A tryptophan on a β-strand marked the binding site on this target, an ASCH domain-containing protein from Moraxella. The binder was a nanobody. All structures and binding outcomes described here were computed, not measured.

Target sequence: MDISTLPHWSFGDNPQMANELVQLVLSGKKTATCTALAWHLAEPLPPVGSLQVITDGQNVPACVIQNTAQFIIRFDEVDETLAKKEGEGDLSLAYWRTVHQEFFEKFGVFDDKMWLIFEEFTVIEIL

Starting nanobody: DVQLVESGGGLVQPGGSLRLSCAASGRTSSIALMGWFRQAPGKEREFIGAINWSNDFEYYALSEKGRFTISRDNSKNTLYLQMNSLRPEDTAVYYCAAIRKDNLPFEDGIDYWGQGTLVTVSS

Here is the predicted structure of the unmutated complex.
Amino acid sequence: MDISTLPHWSFGDNPQMANELVQLVLSGKKTATCTALAWHLAEPLPPVGSLQVITDGQNVPACVIQNTAQFIIRFDEVDETLAKKEGEGDLSLAYWRTVHQEFFEKFGVFDDKMWLIFEEFTVIEIL
Amino acid sequence: DVQLVESGGGLVQPGGSLRLSCAASGRTSSIALMGWFRQAPGKEREFIGAINWSNDFEYYALSEKGRFTISRDNSKNTLYLQMNSLRPEDTAVYYCAAIRKDNLPFEDGIDYWGQGTLVTVSS
């Protein structure tokens, strides 16, 4: 498909993380992602049904995803099912909480009751 | 300061509908999000959904299955919760809640709570 008009972005906050997380998506392990609600109050994320291009750590398009769910949840309310969909590590809730707490602490925003936006998605096309 | 007052609770039969209201007063321009929670007897308080007070973007809990809809009036002083296809499990005290713009990243939880309105779903 023509991807030139679609939003492009990469997972994580550095090229290595972007490469690792996109590979989880391409392998089918990662079907969800989350971010801080506070970061998107002024500019809401695209709605369910939207198409987006995921790029790797070198900004090369890797796949097109389509959002299938969007909801908000508190950090401490994330369960094993949601953690598994994020596809990281051993897929455990404990691993998910450790890496995401470290991530949000890096940006100075972590609180175990902080609001997250969770998005679920499917891969529409591998590029 | 913001004050929140819920109304519209009451007794309703299974399958019925009910519309809750939450009137906001005071420094409402300081609100970032406003939304609804509920607490059934013996259970923890449960998030239902919220609306961005500046741009009306709506957010819902994962558990929400489309029976409840959040909206606000054209004066932007009243938040609504439309509840359809009500079931006995929906029996709870429903609370209006608000978070201020300067509560970043919402670390201190909810800034303002209403006193709640009771909804009883029973035949």

Numbering is sequential along each chain, not by an antibody scheme. Initially, that tryptophan, Trp115, lay against the binder's framework residues Phe37 and Phe47 and against Phe106 of CDR3. Binder Tyr60 formed a backbone hydrogen bond with target Ile72, while CDR2 met the target loop bearing Leu41 and Pro44. Each mutant was made from the best design so far, the baseline, and compared with it.

## Mutant 1

Y59V, P105Y and F106M together were predicted to be severely damaging. Binder Tyr59 had rested on target Leu37, Ile72 and Ile117, Pro105 on target Val109, and Phe106 on target Leu37 and Trp115. Valine may have been too short to replace tyrosine, but no reliable binding pose emerged to show which change mattered.

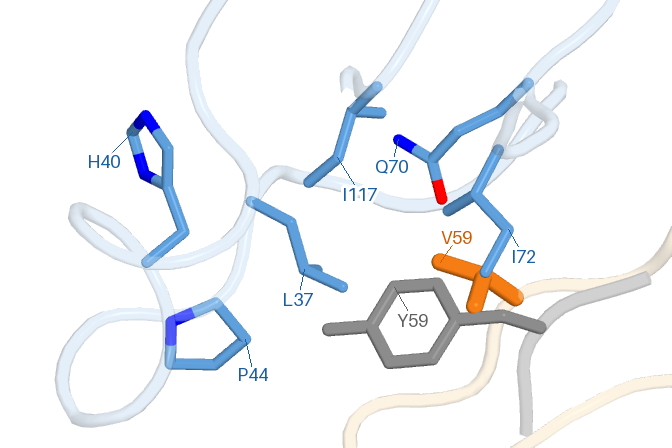
Y59V near target Leu37, Ile72 and Ile117, with the old side chain gray, the new one orange and target residues blue. These views use one predicted model apiece and draw its polar contacts as dashes; the text follows the consensus of the predictions, so the two can differ.

## Mutant 2

With S54A, F57Y and L104I, the modelled interaction got stronger, and this became the baseline. Binder Tyr57 kept phenylalanine's contact with target Pro44 and added hydrogen bonds to Gln70 and the Leu45 backbone, presumably through its hydroxyl. Binder Ile104 settled against target Ala38 and Leu41, where leucine had only grazed Ala38. Either gain could have helped; position 54 made no lasting contact before or after.

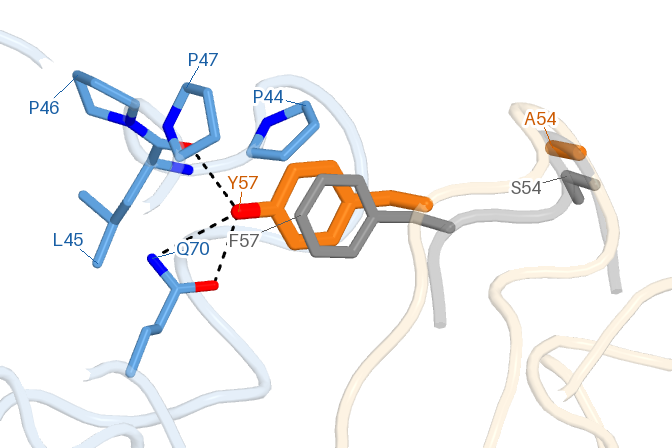
F57Y and S54A, with target Pro44, Leu45 and Gln70.

## Mutant 3

L33R, Y59F and I104V made the modelled interaction much weaker, and the binder could not be placed reliably. Its Leu33 and Ile104 had both touched target Leu41, so adding a charge and shortening a side chain may have spoiled that nonpolar patch. The effect of removing the Tyr59 hydroxyl could not be separated.

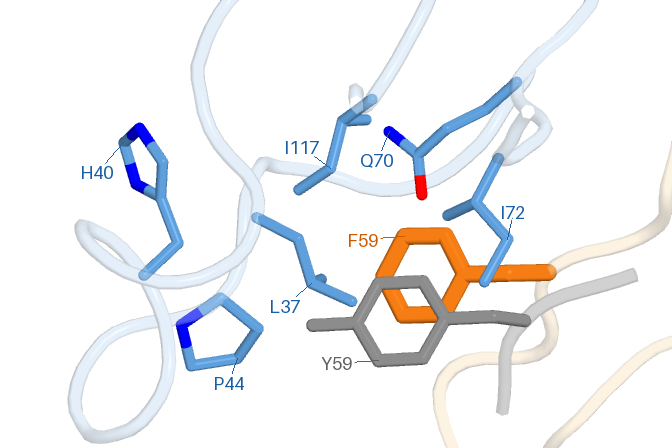
Y59F beside target Leu37, His40 and Ile72.

## Mutant 4

N55F, Y59L and G109Q were predicted to be tolerated, without displacing the baseline. In a shifted pose, binder Phe55 traded a hydrogen bond to the target's Leu41 backbone for packing along Ala42, Glu43 and Pro44. Binder Leu59 left target Leu37 but kept Ile72 and Ile117, suggesting that an aliphatic side chain could serve there. Position 109 lost a faint contact with target Arg74.

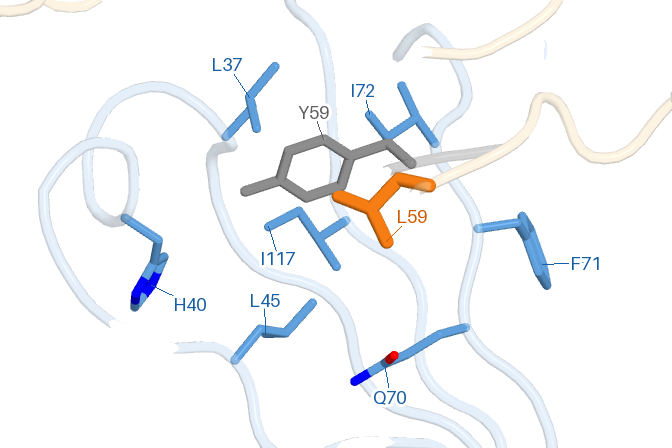
Y59L among target Leu45, Gln70, Ile72 and Ile117.

## Mutant 5

The combination of L33F, N55Q, Y57F and I104L was predicted to be highly damaging. No dependable pose remained. Phenylalanine lacked the hydroxyl that binder Tyr57 had offered target Leu45 and Gln70, and the other replacements all altered residues touching target Leu41. Individually modest changes may have added up.

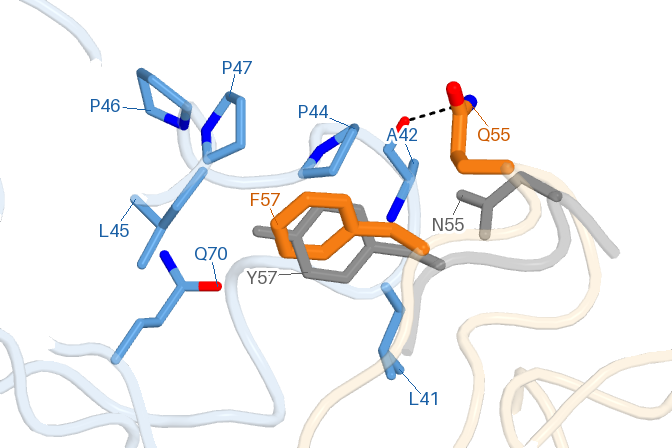
Y57F and N55Q, with target Leu41, Leu45 and Gln70.

## Mutant 6

L33Y, N52Y, Y59L and G109S left the modelled interaction about the same and were not kept. Binder Tyr33 added target Leu37 to its contacts, Tyr52 hydrogen-bonded to the backbone of target Ala42 as well as Leu41, and Leu59 again held both target isoleucines. However, the pose moved and binder Asn55 lost its hydrogen bond, perhaps cancelling the gains.

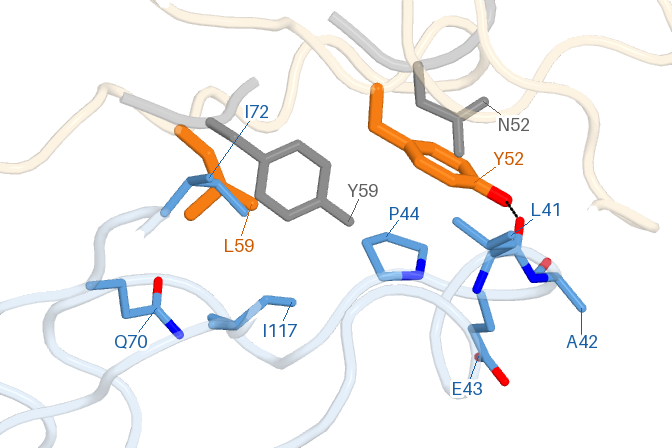
Y59L and N52Y, with target Leu41, Ala42, Ile72 and Ile117.

## Mutant 7

N52A, N55T, D102G and F106Y were predicted to be advantageous and were carried forward. Both binder asparagines gave up hydrogen bonds to the target's Leu41 backbone, with Ala52 packing against that leucine and Thr55 against target Ala42 and Pro44. Binder Phe106 had no stable contact in the baseline, whereas Tyr106 reached target Asp111 and Lys113, a charged edge that may suit a more polar ring.

Position 102 stayed out of contact. Elsewhere, binder Leu33 and Phe37 gained contact with target Trp115, and Tyr59 hydrogen-bonded to the target's His40 backbone. No single replacement could be credited.

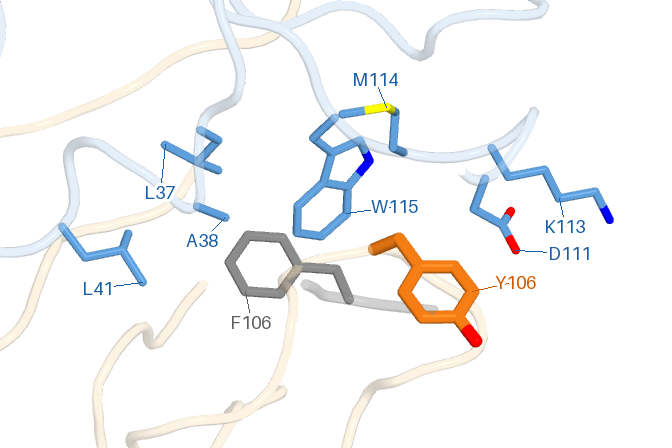
F106Y near target Asp111, Lys113 and Trp115.

## Mutant 8

After P105A and D108K, the modelled interaction got far weaker, with no trustworthy pose. Binder Pro105 had nestled against target Leu37, Ala38 and Trp115, and Asp108 had formed a salt bridge with target Lys113. Alanine may have loosened CDR3, while the charge reversal could have set two lysines against each other.

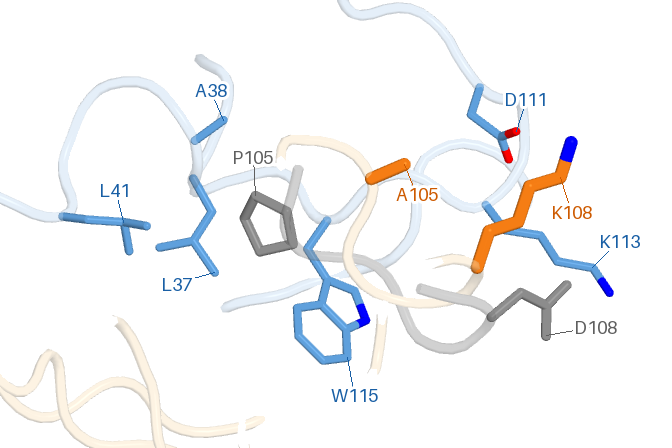
P105A and D108K laid onto the earlier design's pose, with target Leu37, Ala38, Lys113 and Trp115.

## Mutant 9

T55L, Y57Q, I99M and E107M were predicted to be tolerated, and the baseline stood. Binder Leu55 spread further along the target's Leu41 loop, and Gln57 hydrogen-bonded to the backbone of target Leu45 instead of Gln70. Both methionines only brushed the target. Binder Leu33 lost target Trp115 and the Asp108 salt bridge disappeared, possibly offsetting the extra packing.

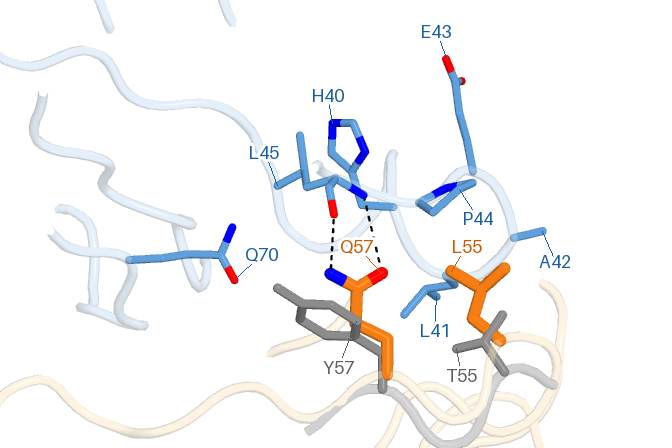
T55L and Y57Q, with target Leu41, Pro44, Leu45 and Gln70.

## Mutant 10

Pairing A32V with Y57Q made little difference to the modelled interaction, and neither was retained. Binder Val32 sat more firmly on target Leu41 than alanine had. Gln57 preserved tyrosine's contact with target Pro44 and hydrogen bond to Gln70, and also bonded to the Leu45 backbone. Hydrogen bonding may therefore have mattered more here than an aromatic ring.

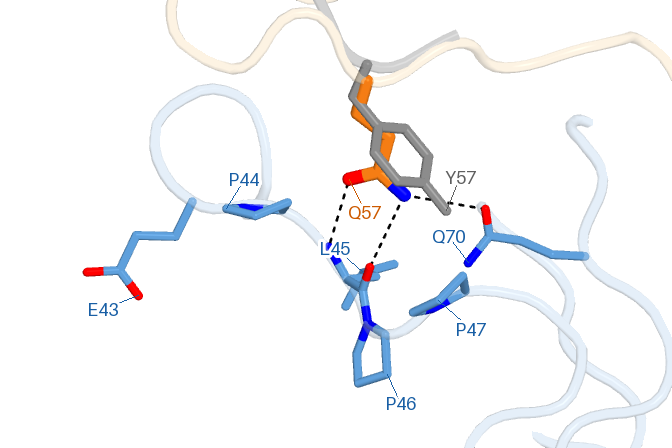
Y57Q beside target Pro44, Leu45 and Gln70.

## Mutant 11

For A52H, Y57F, D108Q and I110Y, the prediction was severe damage, and no convincing pose was found. Histidine may have crowded target Leu41, Phe57 could not hydrogen-bond to target Gln70, and Gln108 removed the charge facing target Lys113. Binder Ile110 had only skimmed target Trp115. Which change did the harm remained unclear.

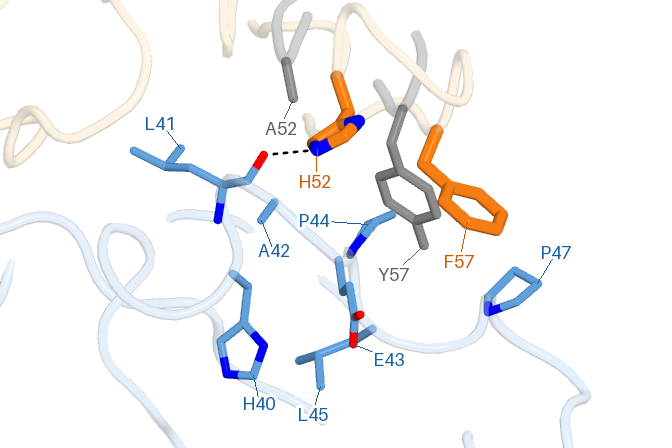
Y57F and A52H, with target Leu41, Pro44 and Leu45.

## Mutant 12

A32S and I99L strengthened the modelled interaction, giving a new baseline. Binder Ser32, like alanine, only grazed target Leu41, while position 99 moved its slight contact from target Trp115 to Leu41. These contacts did not explain the gain. The binder's Asp108 salt bridge was lost, suggesting that it was dispensable.

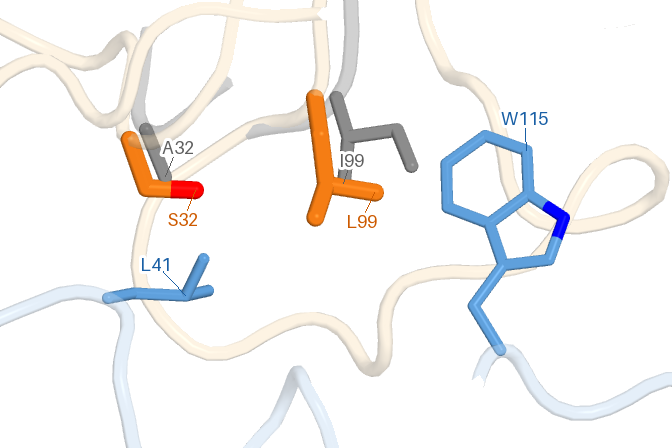
A32S and I99L, with target Leu41 and Trp115.

## Mutant 13

S32V, Y57T and P105G were predicted to be very damaging. Binder Thr57 touched target Pro44 but lost the hydrogen bond to Gln70. Gly105 exchanged proline's packing against target Leu37, Ala38 and Trp115 for a backbone hydrogen bond to Trp115, and probably made CDR3 more flexible. Closer contact between Val32 and target Leu41, and a salt bridge from binder Glu107 to target Arg74, did not compensate.

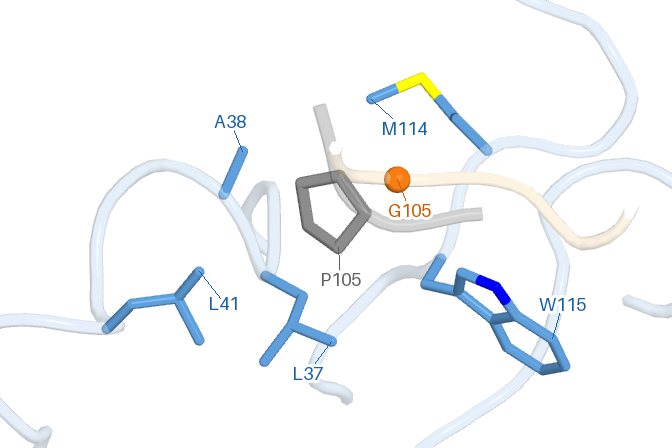
P105G near target Leu37, Ala38 and Trp115.

## Mutant 14

With T55N, Y57F, L99E and I104L, the modelled interaction got much weaker. Binder Asn55 hydrogen-bonded to the backbone of target Leu41 and Ala42, but Phe57 lost target Gln70, Glu99 brought a charge near target Trp115, and Leu104 eased away from target Val109. Binder Leu33 and Ala52 also lost target Leu41, and Phe37 lost Trp115, suggesting wider disruption of the nonpolar packing.

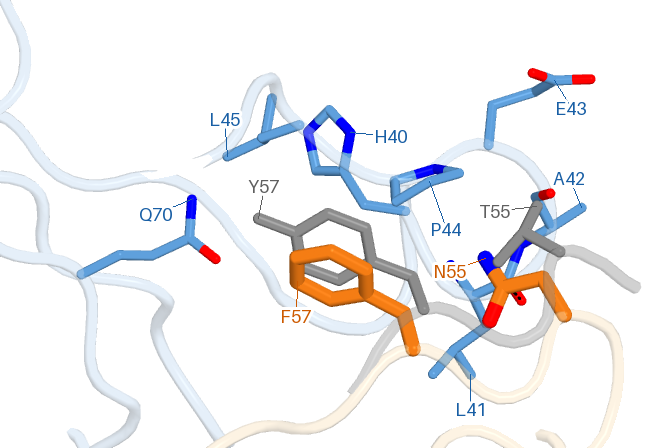
Y57F and T55N, with target Leu41, Ala42, Pro44 and Gln70.

## Mutant 15

W53L, N103Q, I104P and G109S were predicted to be advantageous and were kept. None of the new residues contacted the target consistently, although Ile104 had touched target Val109. Binder Ala54 gained target Ala42, while Leu33 lost target Leu41 and Pro105 lost target Trp115. The contacts offered no clear explanation, though consecutive prolines may have stiffened CDR3 in a useful shape.

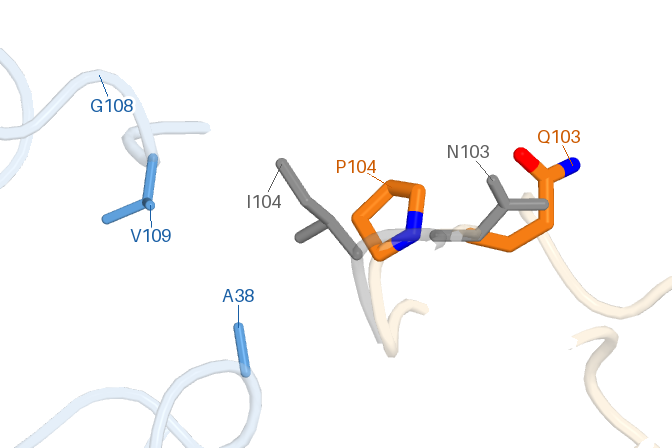
I104P and N103Q, with target Ala38, Gly108 and Val109.

## The design and its target

Mutant 15 was the best overall, also carrying the replacements from mutants 2, 7 and 12, with proline superseding Ile104. Its interface was modelled with confidence, and its predicted interaction was far stronger than the starting nanobody's.

Final nanobody: DVQLVESGGGLVQPGGSLRLSCAASGRTSSISLMGWFRQAPGKEREFIGAIALATDYEYYALSEKGRFTISRDNSKNTLYLQMNSLRPEDTAVYYCAALRKGQPPYEDSIDYWGQGTLVTVSS

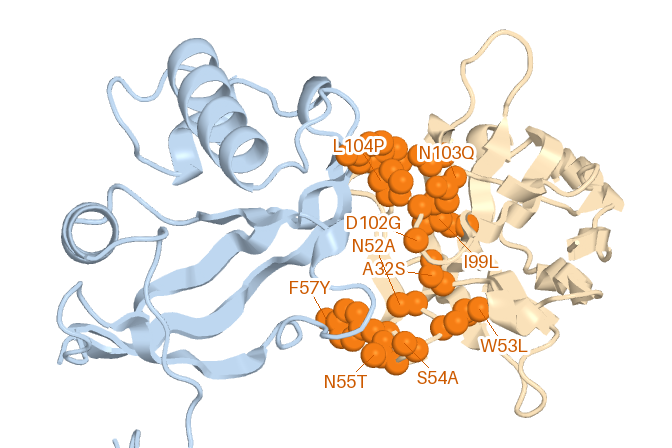
The final complex, with the target pale blue, the binder pale orange and side chains that differ from the start as orange spheres.

The predictions favored a hydrophobic center, with binder Phe37 and Phe47 on target Trp115, and the backbones of Tyr60 and Leu62 bonded to target Ile72. These framework positions were never varied. Binder position 59 covered target Ile72 and Ile117 with tyrosine, or acceptably with leucine. Position 57 appeared to need a long, hydrogen-bonding side chain, tyrosine or glutamine, to reach target Gln70 or the Leu45 backbone. Small residues at binder positions 52, 54 and 55 suited the target's Leu41 loop, although some larger ones were tolerated at 52 and 55. In CDR3, the favored arrangement placed Pro105 on target Leu37 and Ala38, and Tyr106 by target Asp111 and Met114.

The predictions argued against replacing binder Pro105, putting phenylalanine or threonine at 57, using valine or phenylalanine at 59, or adding charge at 33 or 99. Each of these changes came with others, so the warnings remain inferences.